Mutating a minibinder against a Jiangella histidine phosphatase family protein

The surface covered by the binder, on a histidine phosphatase family protein from Jiangella, was made of loops and helices. It included a cluster of arginines around a histidine, a pair of tyrosines flanked by aspartates, and a small nonpolar patch.

Target sequence: MARTLVLIRHAKAASPGGLPDHERPLAGQGRRDAPVAGRWLRSQGVSPQVAIVSGAVRTRQTYRLLAAELADPPEPVVTDDVYYAGAGDLLELVRALPVEASSAMVVAHNPGIGMLAGALDDGTSQVPAGDRPRGGFPTSSVAVFSVDGDWAAVDPGAARLVAFTVARG

Starting binder sequence: MKVLDKKTYKFGNITVEQTRLETSKGEPKYRIMIRIKEKKNGKEKDYYYLIIIEIVNGKIEVSFYRTDDN

Predicted complex (target, then binder):
């Protein structure tokens, strides 16, 4: 049974001023970009059943804005485990997804989210390696993977990159 | 993950946020985010660097990343 995994880096955030990093909100551009990610996902026929979202303001705002463009968005699971997560931590979160969910989304931060996207890619997709951002996963990157088998068995190199965009409004 | 301590240091245009964590295995982890505010070509820009210190397979690992989290 094929499952869909969507990996998203939050949209552009504002300079913090005096705020802690965790509290940085989206910039104006980020607020324009996040709905585009949602509309693009809808155009791809993606309807996540589970969304795991970092507790940072910018990731929560990104999800809220993109979810408004989805037909039936799930209530997000908001956790700071994602805020502190590296790629390996994020992989463990994917492995812990509910067995009944055939589609899931993770909204997170670099470097972890970009490294996870790179690590999962089995290299067989029609998306050329040269079209992916070198050295990064820019804000509002949305990567859609197909995963065969159970969430618990997902390993590096075990997913096919089906679609990718950098959302800009 | 469990947050054990958080400290913020400021050195002019540099801000350092250090978080000391305990993993689910009870192992220590440090996440050190360094933000550098810079004016370049008349525009303000933030640069972010991340240092991760953690236990991997019983050994201390130190990782350094440049991240543009703007």
């Amino acid at each position: 049974m094929a499952r869909t995994l969507v990996l998203i880096r939050h949209a552009k955030a504002a300079s913090p001023g005096g705020l802690p990093d965790h509290e940085r909100p989206l910039a104006g551009q980020g607020r324009r970009d996040a709905p585009v990610a949602g509309r693009w996902l809808r155009s791809q026929g993606v309807s996540p059943q589970v969304a795991i979202v970092s507790g940072a303001v910018r990731t929560r705002q990104t999800y809220r804005l993109l979810a408004a463009e989805l037909a039936d968005p799930p209530e997000p699971v908001v956790t700071d485990d994602v805020y502190y997560a590296g790629a390996g931590d994020l992989l463990e979160l994917v492995r812990a997804l509910p067995v009944e969910a055939s589609s899931a989304m993770v909204v997170a931060h670099n470097p972890g989210i970009g490294m996870l996207a790179g690590a999962l890619d089995d290299g067989t997709s029609q998306v050329p390696a040269g079209d992916r951002p070198r050295g990064g996963f820019p804000t509002s990157s949305v990567a859609v993977f197909s995963v065969d088998g159970d969430w618990a068995a997902v390993d590096p190199g075990a997913a096919r990159l089906v679609a990718f965009t950098v959302a800009r409004g | 993950m469990k947050v054990l301590d958080k400290k913020t240091y400021k050195f002019g245009n540099i801000t350092v946020e250090q978080t000391r964590l305990e993993t689910s295995k009870g192992e220590p982890k440090y996440r050190i985010m360094i933000r550098i505010k810079e004016k370049k070509n008349g525009k303000e820009k933030d640069y972010y660097y991340l240092i991760i210190i953690e236990i991997v397979n019983g050994k201390i690992e130190v990782s350094f990343y440049r991240t543009d989290d703007n």

The 70-residue binder laid its strands across this surface, with its C-terminal tail beside target Arg9, His10, Arg24 and Arg58. All structures and binding changes described here were computed, not measured. Each design was made from and compared with the parent sequence, meaning the best found up to that point. Mutations always refer to the binder.

Design 1. According to the prediction, Glu17Asp + Asp69Lys made the binder far worse at holding the target. Glu17 had lain against target Pro20 and Asp21, hydrogen-bonding to the latter's backbone. Asp69 had formed salt bridges with target Arg9, Arg24 and Arg58 and a hydrogen bond with His10. Neither replacement kept a stable contact, and binder Met33, Asp46 and Tyr48 also lost interactions. Aspartate may have been too short, and lysine was probably repelled by the arginines.

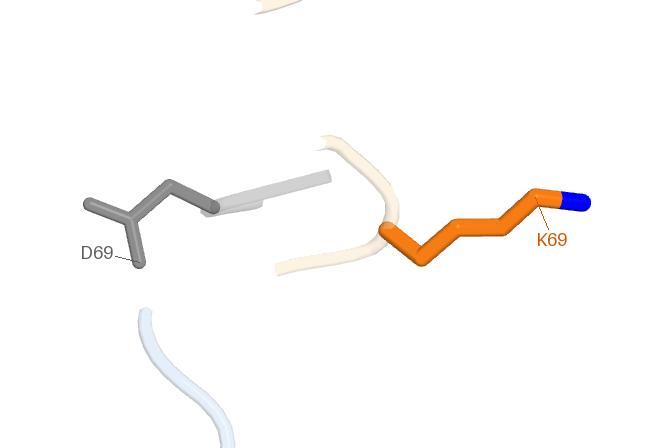
Asp69Lys, with the old binder overlaid on the new pose and the old side chain gray and the new orange; target residues, blue in the close-ups, are too distant to appear here. The close-ups each come from a single predicted structure, whose polar contacts are dashed; the text follows the consensus of the predictions, so the two can differ.

Design 2. The Glu17Lys + Met33Arg variant was predicted to be a much weaker binder than the parent sequence. Arg33 added a salt bridge to methionine's contact with target Asp21, but Lys17 kept none of glutamate's interactions. Contacts with target Ser15, Pro16 and Tyr83 also disappeared, losses that apparently outweighed the new charge pair.

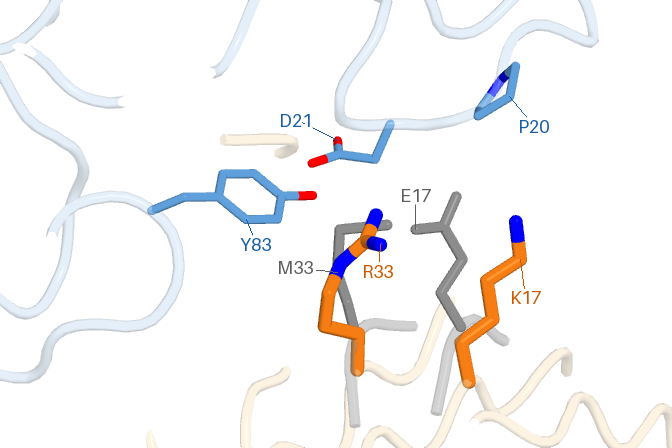
Glu17Lys + Met33Arg, with target Pro20, Asp21 and Tyr83.

Design 3. For Met1Trp + Asp46Tyr, computed affinity was far lower. Trp1 rested against target Asp81 and Asp89 but lacked methionine's contact with Tyr84 and its backbone hydrogen bond to Asp81. Tyr46 lay on target Ser15 and Pro16 without the hydrogen bond Asp46 had made to Ser15, and binder Tyr48 lost its bond to target Arg24. Added bulk seemed a poor exchange for these polar interactions.

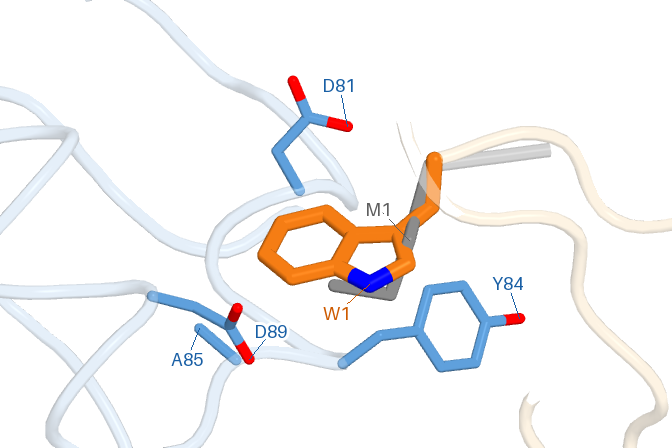
Met1Trp, with target Asp81, Tyr84 and Asp89.

Design 4. Following Asp69Tyr + Asn70Leu, predicted binding was reduced. Tyr69 only grazed target Arg9, giving up aspartate's salt bridges, while Leu70, like the asparagine before it, made only glancing contacts. Binder Tyr48 reached target Pro16, but binder Glu17 let go of target Asp21. The less polar tail probably suited the charged cluster poorly.

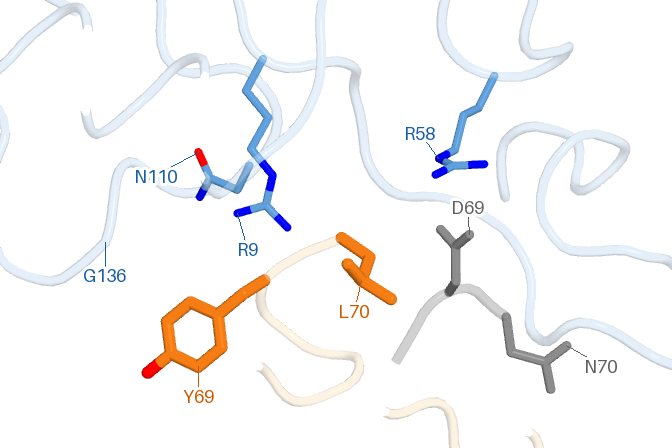
Asp69Tyr + Asn70Leu, with the old binder overlaid on the new pose, near target Arg9, Arg58 and Asn110.

Design 5. Leu50Gln + Asn70Arg was predicted to worsen the binder's hold. Leu50 had sat against target Pro111, which the polar glutamine merely brushed. Arg70 found no lasting partner, plausibly because its surroundings were already positive. New hydrogen bonds to target Tyr83 and Tyr84 did not compensate, and binder Glu17 again lost target Asp21.

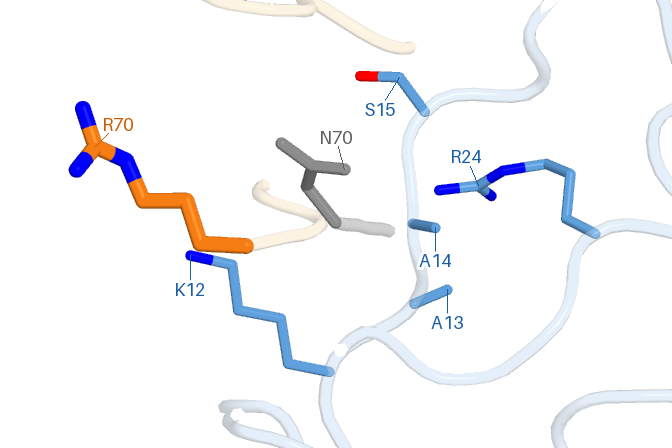
Asn70Arg, with target Lys12, Ala13, Ser15 and Arg24.

Design 6. Set against the parent sequence, the Arg31Leu variant was a far weaker binder in the model. Arg31, on the third strand, had lain against target Tyr83 and Tyr84. With leucine, the binder could not be placed reliably. Arginine's reach and flat, charged end suit aromatic rings, which may explain why a shorter hydrocarbon could not substitute.

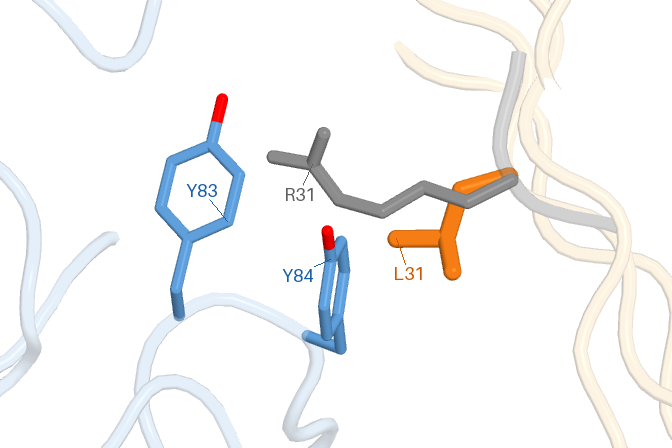
Arg31Leu, with target Tyr83 and Tyr84.

Design 7. With Asp69Tyr alone, predicted affinity was lower. The ring leaned on target Arg24, but the salt bridges to the arginines and the hydrogen bond to His10 were gone. This isolated one mutation from design 4 and suggested that the cluster favored a negative charge over an aromatic surface.

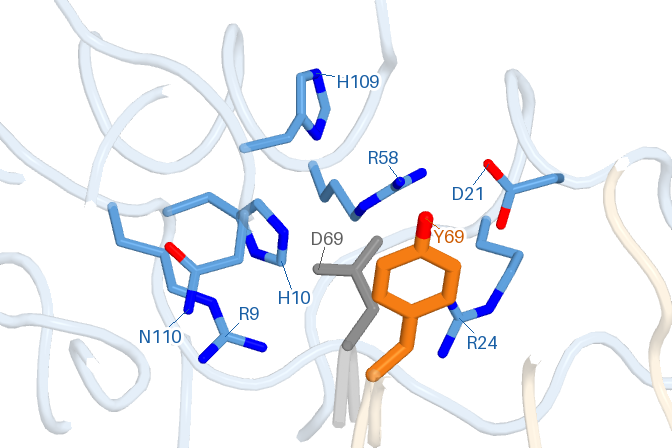
Asp69Tyr, with target Arg9, His10, Arg24 and Arg58.

Design 8. After Thr67Ile, modelled binding was enhanced. Threonine, on the fifth strand, had scarcely reached target Arg9, Asn110 and Pro111, whereas isoleucine settled against the latter two. The larger nonpolar side chain probably covered the proline better, enough to offset the loss of the salt bridge between binder Asp69 and target Arg9. This design became the parent sequence.

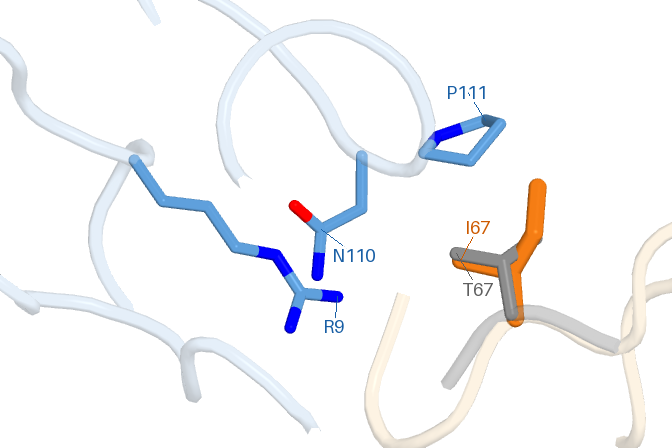
Thr67Ile, with target Arg9, Asn110 and Pro111.

Design 9. According to the prediction, Met1Asn left the binder worse at holding the target. Methionine had rested on target Tyr84 and hydrogen-bonded through its backbone to Asp81; asparagine only skimmed this region. Tryptophan had lost the same interactions in design 3, suggesting that a flexible, nonpolar chain fitted best here.

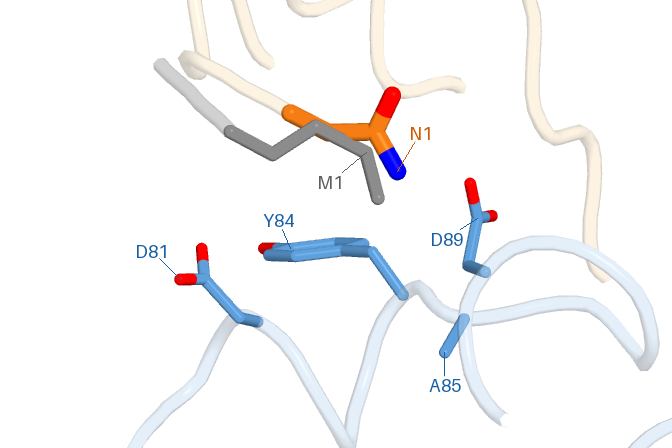
Met1Asn, with target Asp81, Tyr84 and Asp89.

Design 10. The Ser24Asn + Asn70Asp variant was predicted to be a stronger binder. Binder position 24 had no persistent target contact before or after. At position 70, asparagine's marginal contacts gave way to salt bridges with target Arg9, Arg24 and Arg58, a hydrogen bond with His10 and a backbone bond with Ala13. Despite the like charge of nearby target Asp21, Asp70 was the likelier source of the gain, although it was not tested alone. Both mutations were carried forward.

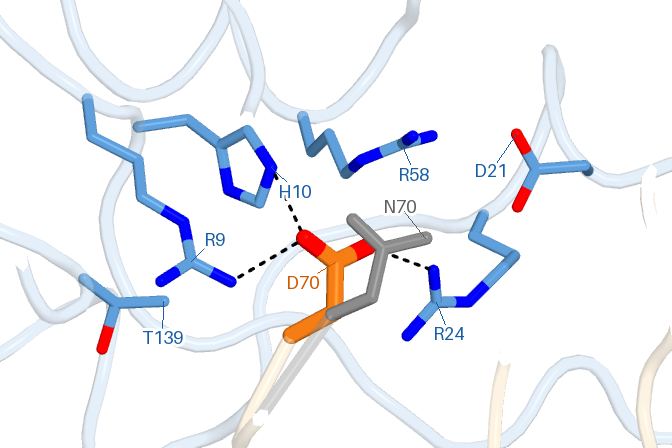
Asn70Asp, with target Arg9, His10, Asp21, Arg24 and Arg58.

Design 11. For Thr19Phe + Arg31Leu, expected affinity was far lower. Thr19 had touched target Tyr84, while Arg31 had contacted both target tyrosines and hydrogen-bonded to Tyr83. No dependable binding arrangement emerged. Arg31Leu alone had done the same, so the phenylalanine offered no rescue, and its own effect remained unknown.

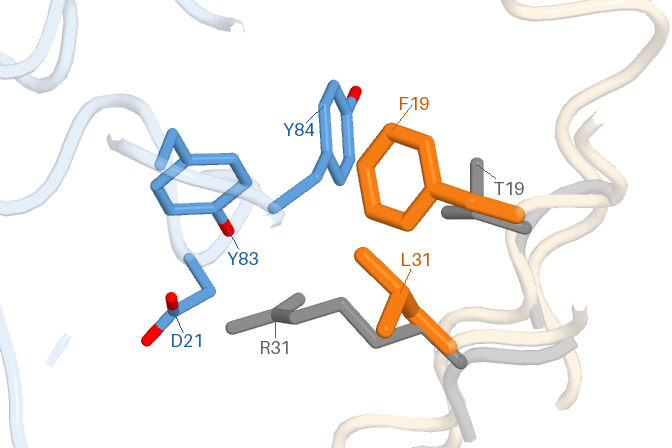
Thr19Phe + Arg31Leu, overlaid on the earlier design's pose, with target Asp21, Tyr83 and Tyr84.

Design 12. Following Thr19Tyr + Ile67Asp, computed binding was greatly reduced. Tyr19 extended threonine's contact with target Tyr84 to Tyr83, and Asp67 formed a salt bridge with target Arg9. However, isoleucine's contact with target Pro111 was lost, and binder Arg31 now lay near the like-charged target Arg58. Either change could have outweighed the new interactions.

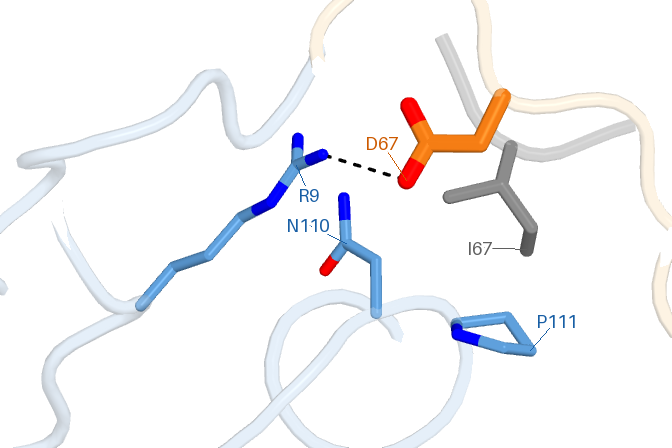
Ile67Asp, with target Arg9, Asn110 and Pro111.

Design 13. Lys29Arg + Met33Lys was predicted to improve the binder's hold. Arg29 kept the salt bridge to target Asp89, though not lysine's hydrogen bond to the Tyr84 backbone. Met33 had by then been only brushing target Asp21; Lys33 lay against it and formed a salt bridge, despite nearby target Arg24 and Arg58. Binder Asp69 also paired with target Lys12, and binder Asp70 gained a backbone hydrogen bond to target Arg24. Better charge pairing was a plausible cause, but neither mutation was isolated. Both entered the parent sequence.

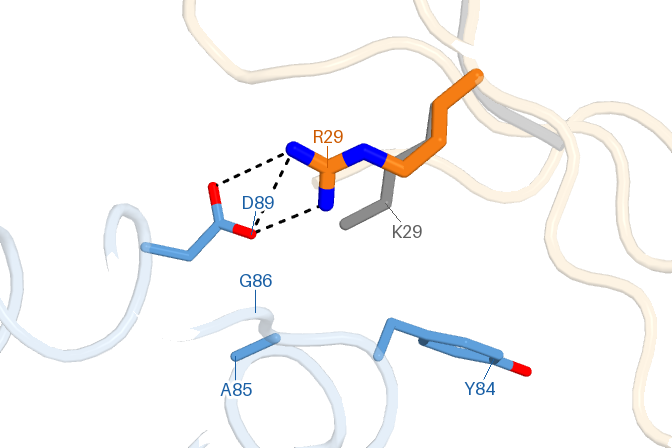
Lys29Arg, with target Tyr84, Gly86 and Asp89.

Design 14. The Glu44Ser variant was, in the model, a roughly equivalent binder. Glutamate had only grazed target Ser15 and serine made no regular contact, so there was apparently little to lose. The parent sequence was kept.

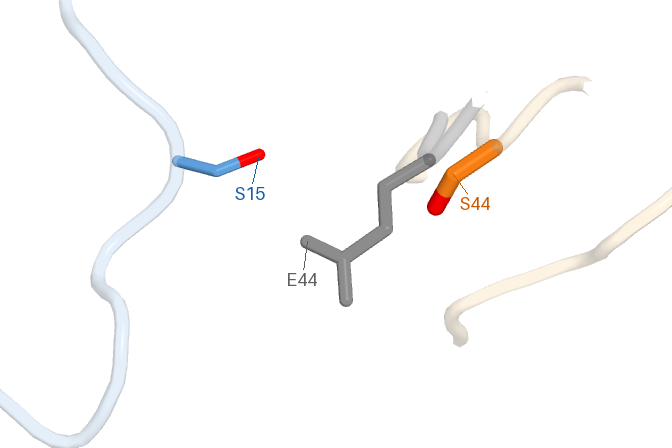
Glu44Ser, with target Ser15.

Design 15. With Val16Ile + Asp68Leu, predicted affinity was similar. Binder position 16 stayed out of the interface. Position 68 hydrogen-bonded to target Arg9 through its backbone, which leucine could do equally well. Binder Asp69 lost its salt bridge to target Lys12 at no evident cost. Neither mutation was retained.

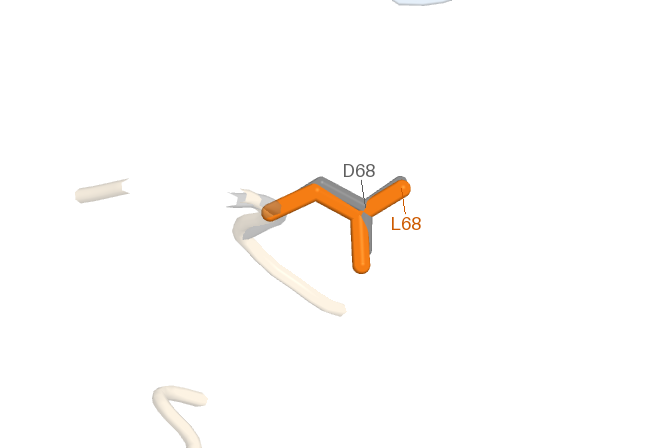
Asp68Leu, with no target residue close enough to be drawn.

Design 16. After Arg29Ile, predicted binding was sharply reduced. Arginine had paired with target Asp89, as had lysine before it. Isoleucine could not supply that charge, which may be why the binder no longer adopted a well-defined position on the target.

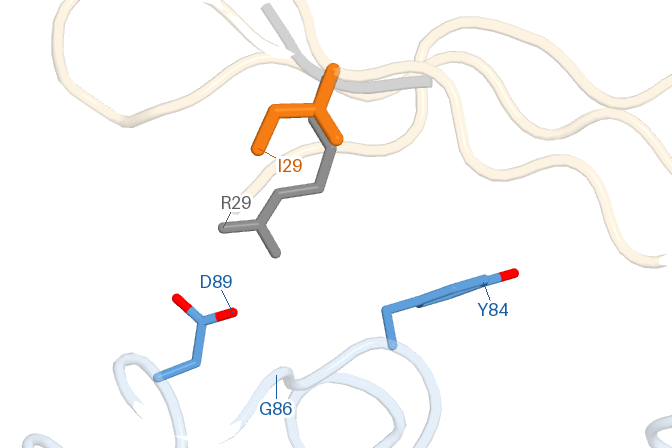
Arg29Ile, with target Tyr84, Gly86 and Asp89.

The best design overall was design 13, which carried Ser24Asn + Lys29Arg + Met33Lys + Thr67Ile + Asn70Asp. Its interface was modelled with confidence, and it was predicted to bind far better than the starting sequence.

Final binder sequence: MKVLDKKTYKFGNITVEQTRLETNKGEPRYRIKIRIKEKKNGKEKDYYYLIIIEIVNGKIEVSFYRIDDD

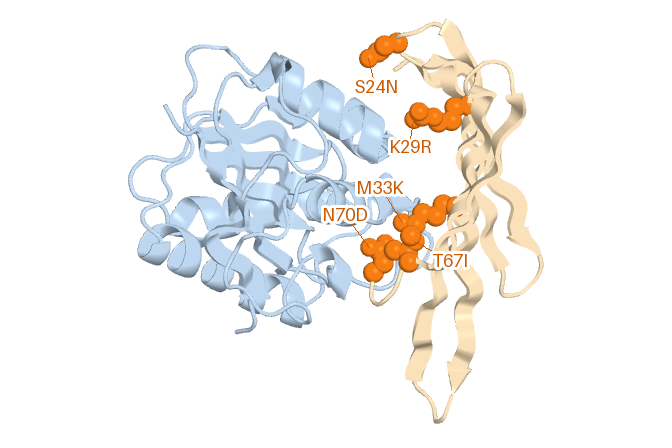
The whole final complex, with the target pale blue, the binder pale orange and the side chains that differ from the start as orange spheres.

The predictions favored a binder that matched each part of this surface with its own chemistry. The target's arginine cluster called for an acidic tail, with Asp69 and, in the final design, Asp70 engaging the cluster. Target Asp89 called for lysine or arginine at binder position 29, and target Tyr83 and Tyr84 were best served by binder Arg31 and Met1. Around target Pro111, nonpolar side chains were favored, most clearly binder Ile67, alongside Leu50 and Tyr65. Binder Glu17 and Lys33 at target Asp21, and binder Asp46 at target Ser15, belonged to the preferred arrangement, though these positions were varied only in pairs. Binder positions 16, 44 and 68 tolerated the changes tried. The predictions argued against positive or bulky uncharged residues at binder positions 69 and 70, aliphatic replacements at 29 and 31, and polar side chains facing target Pro111, even when they offered a new salt bridge.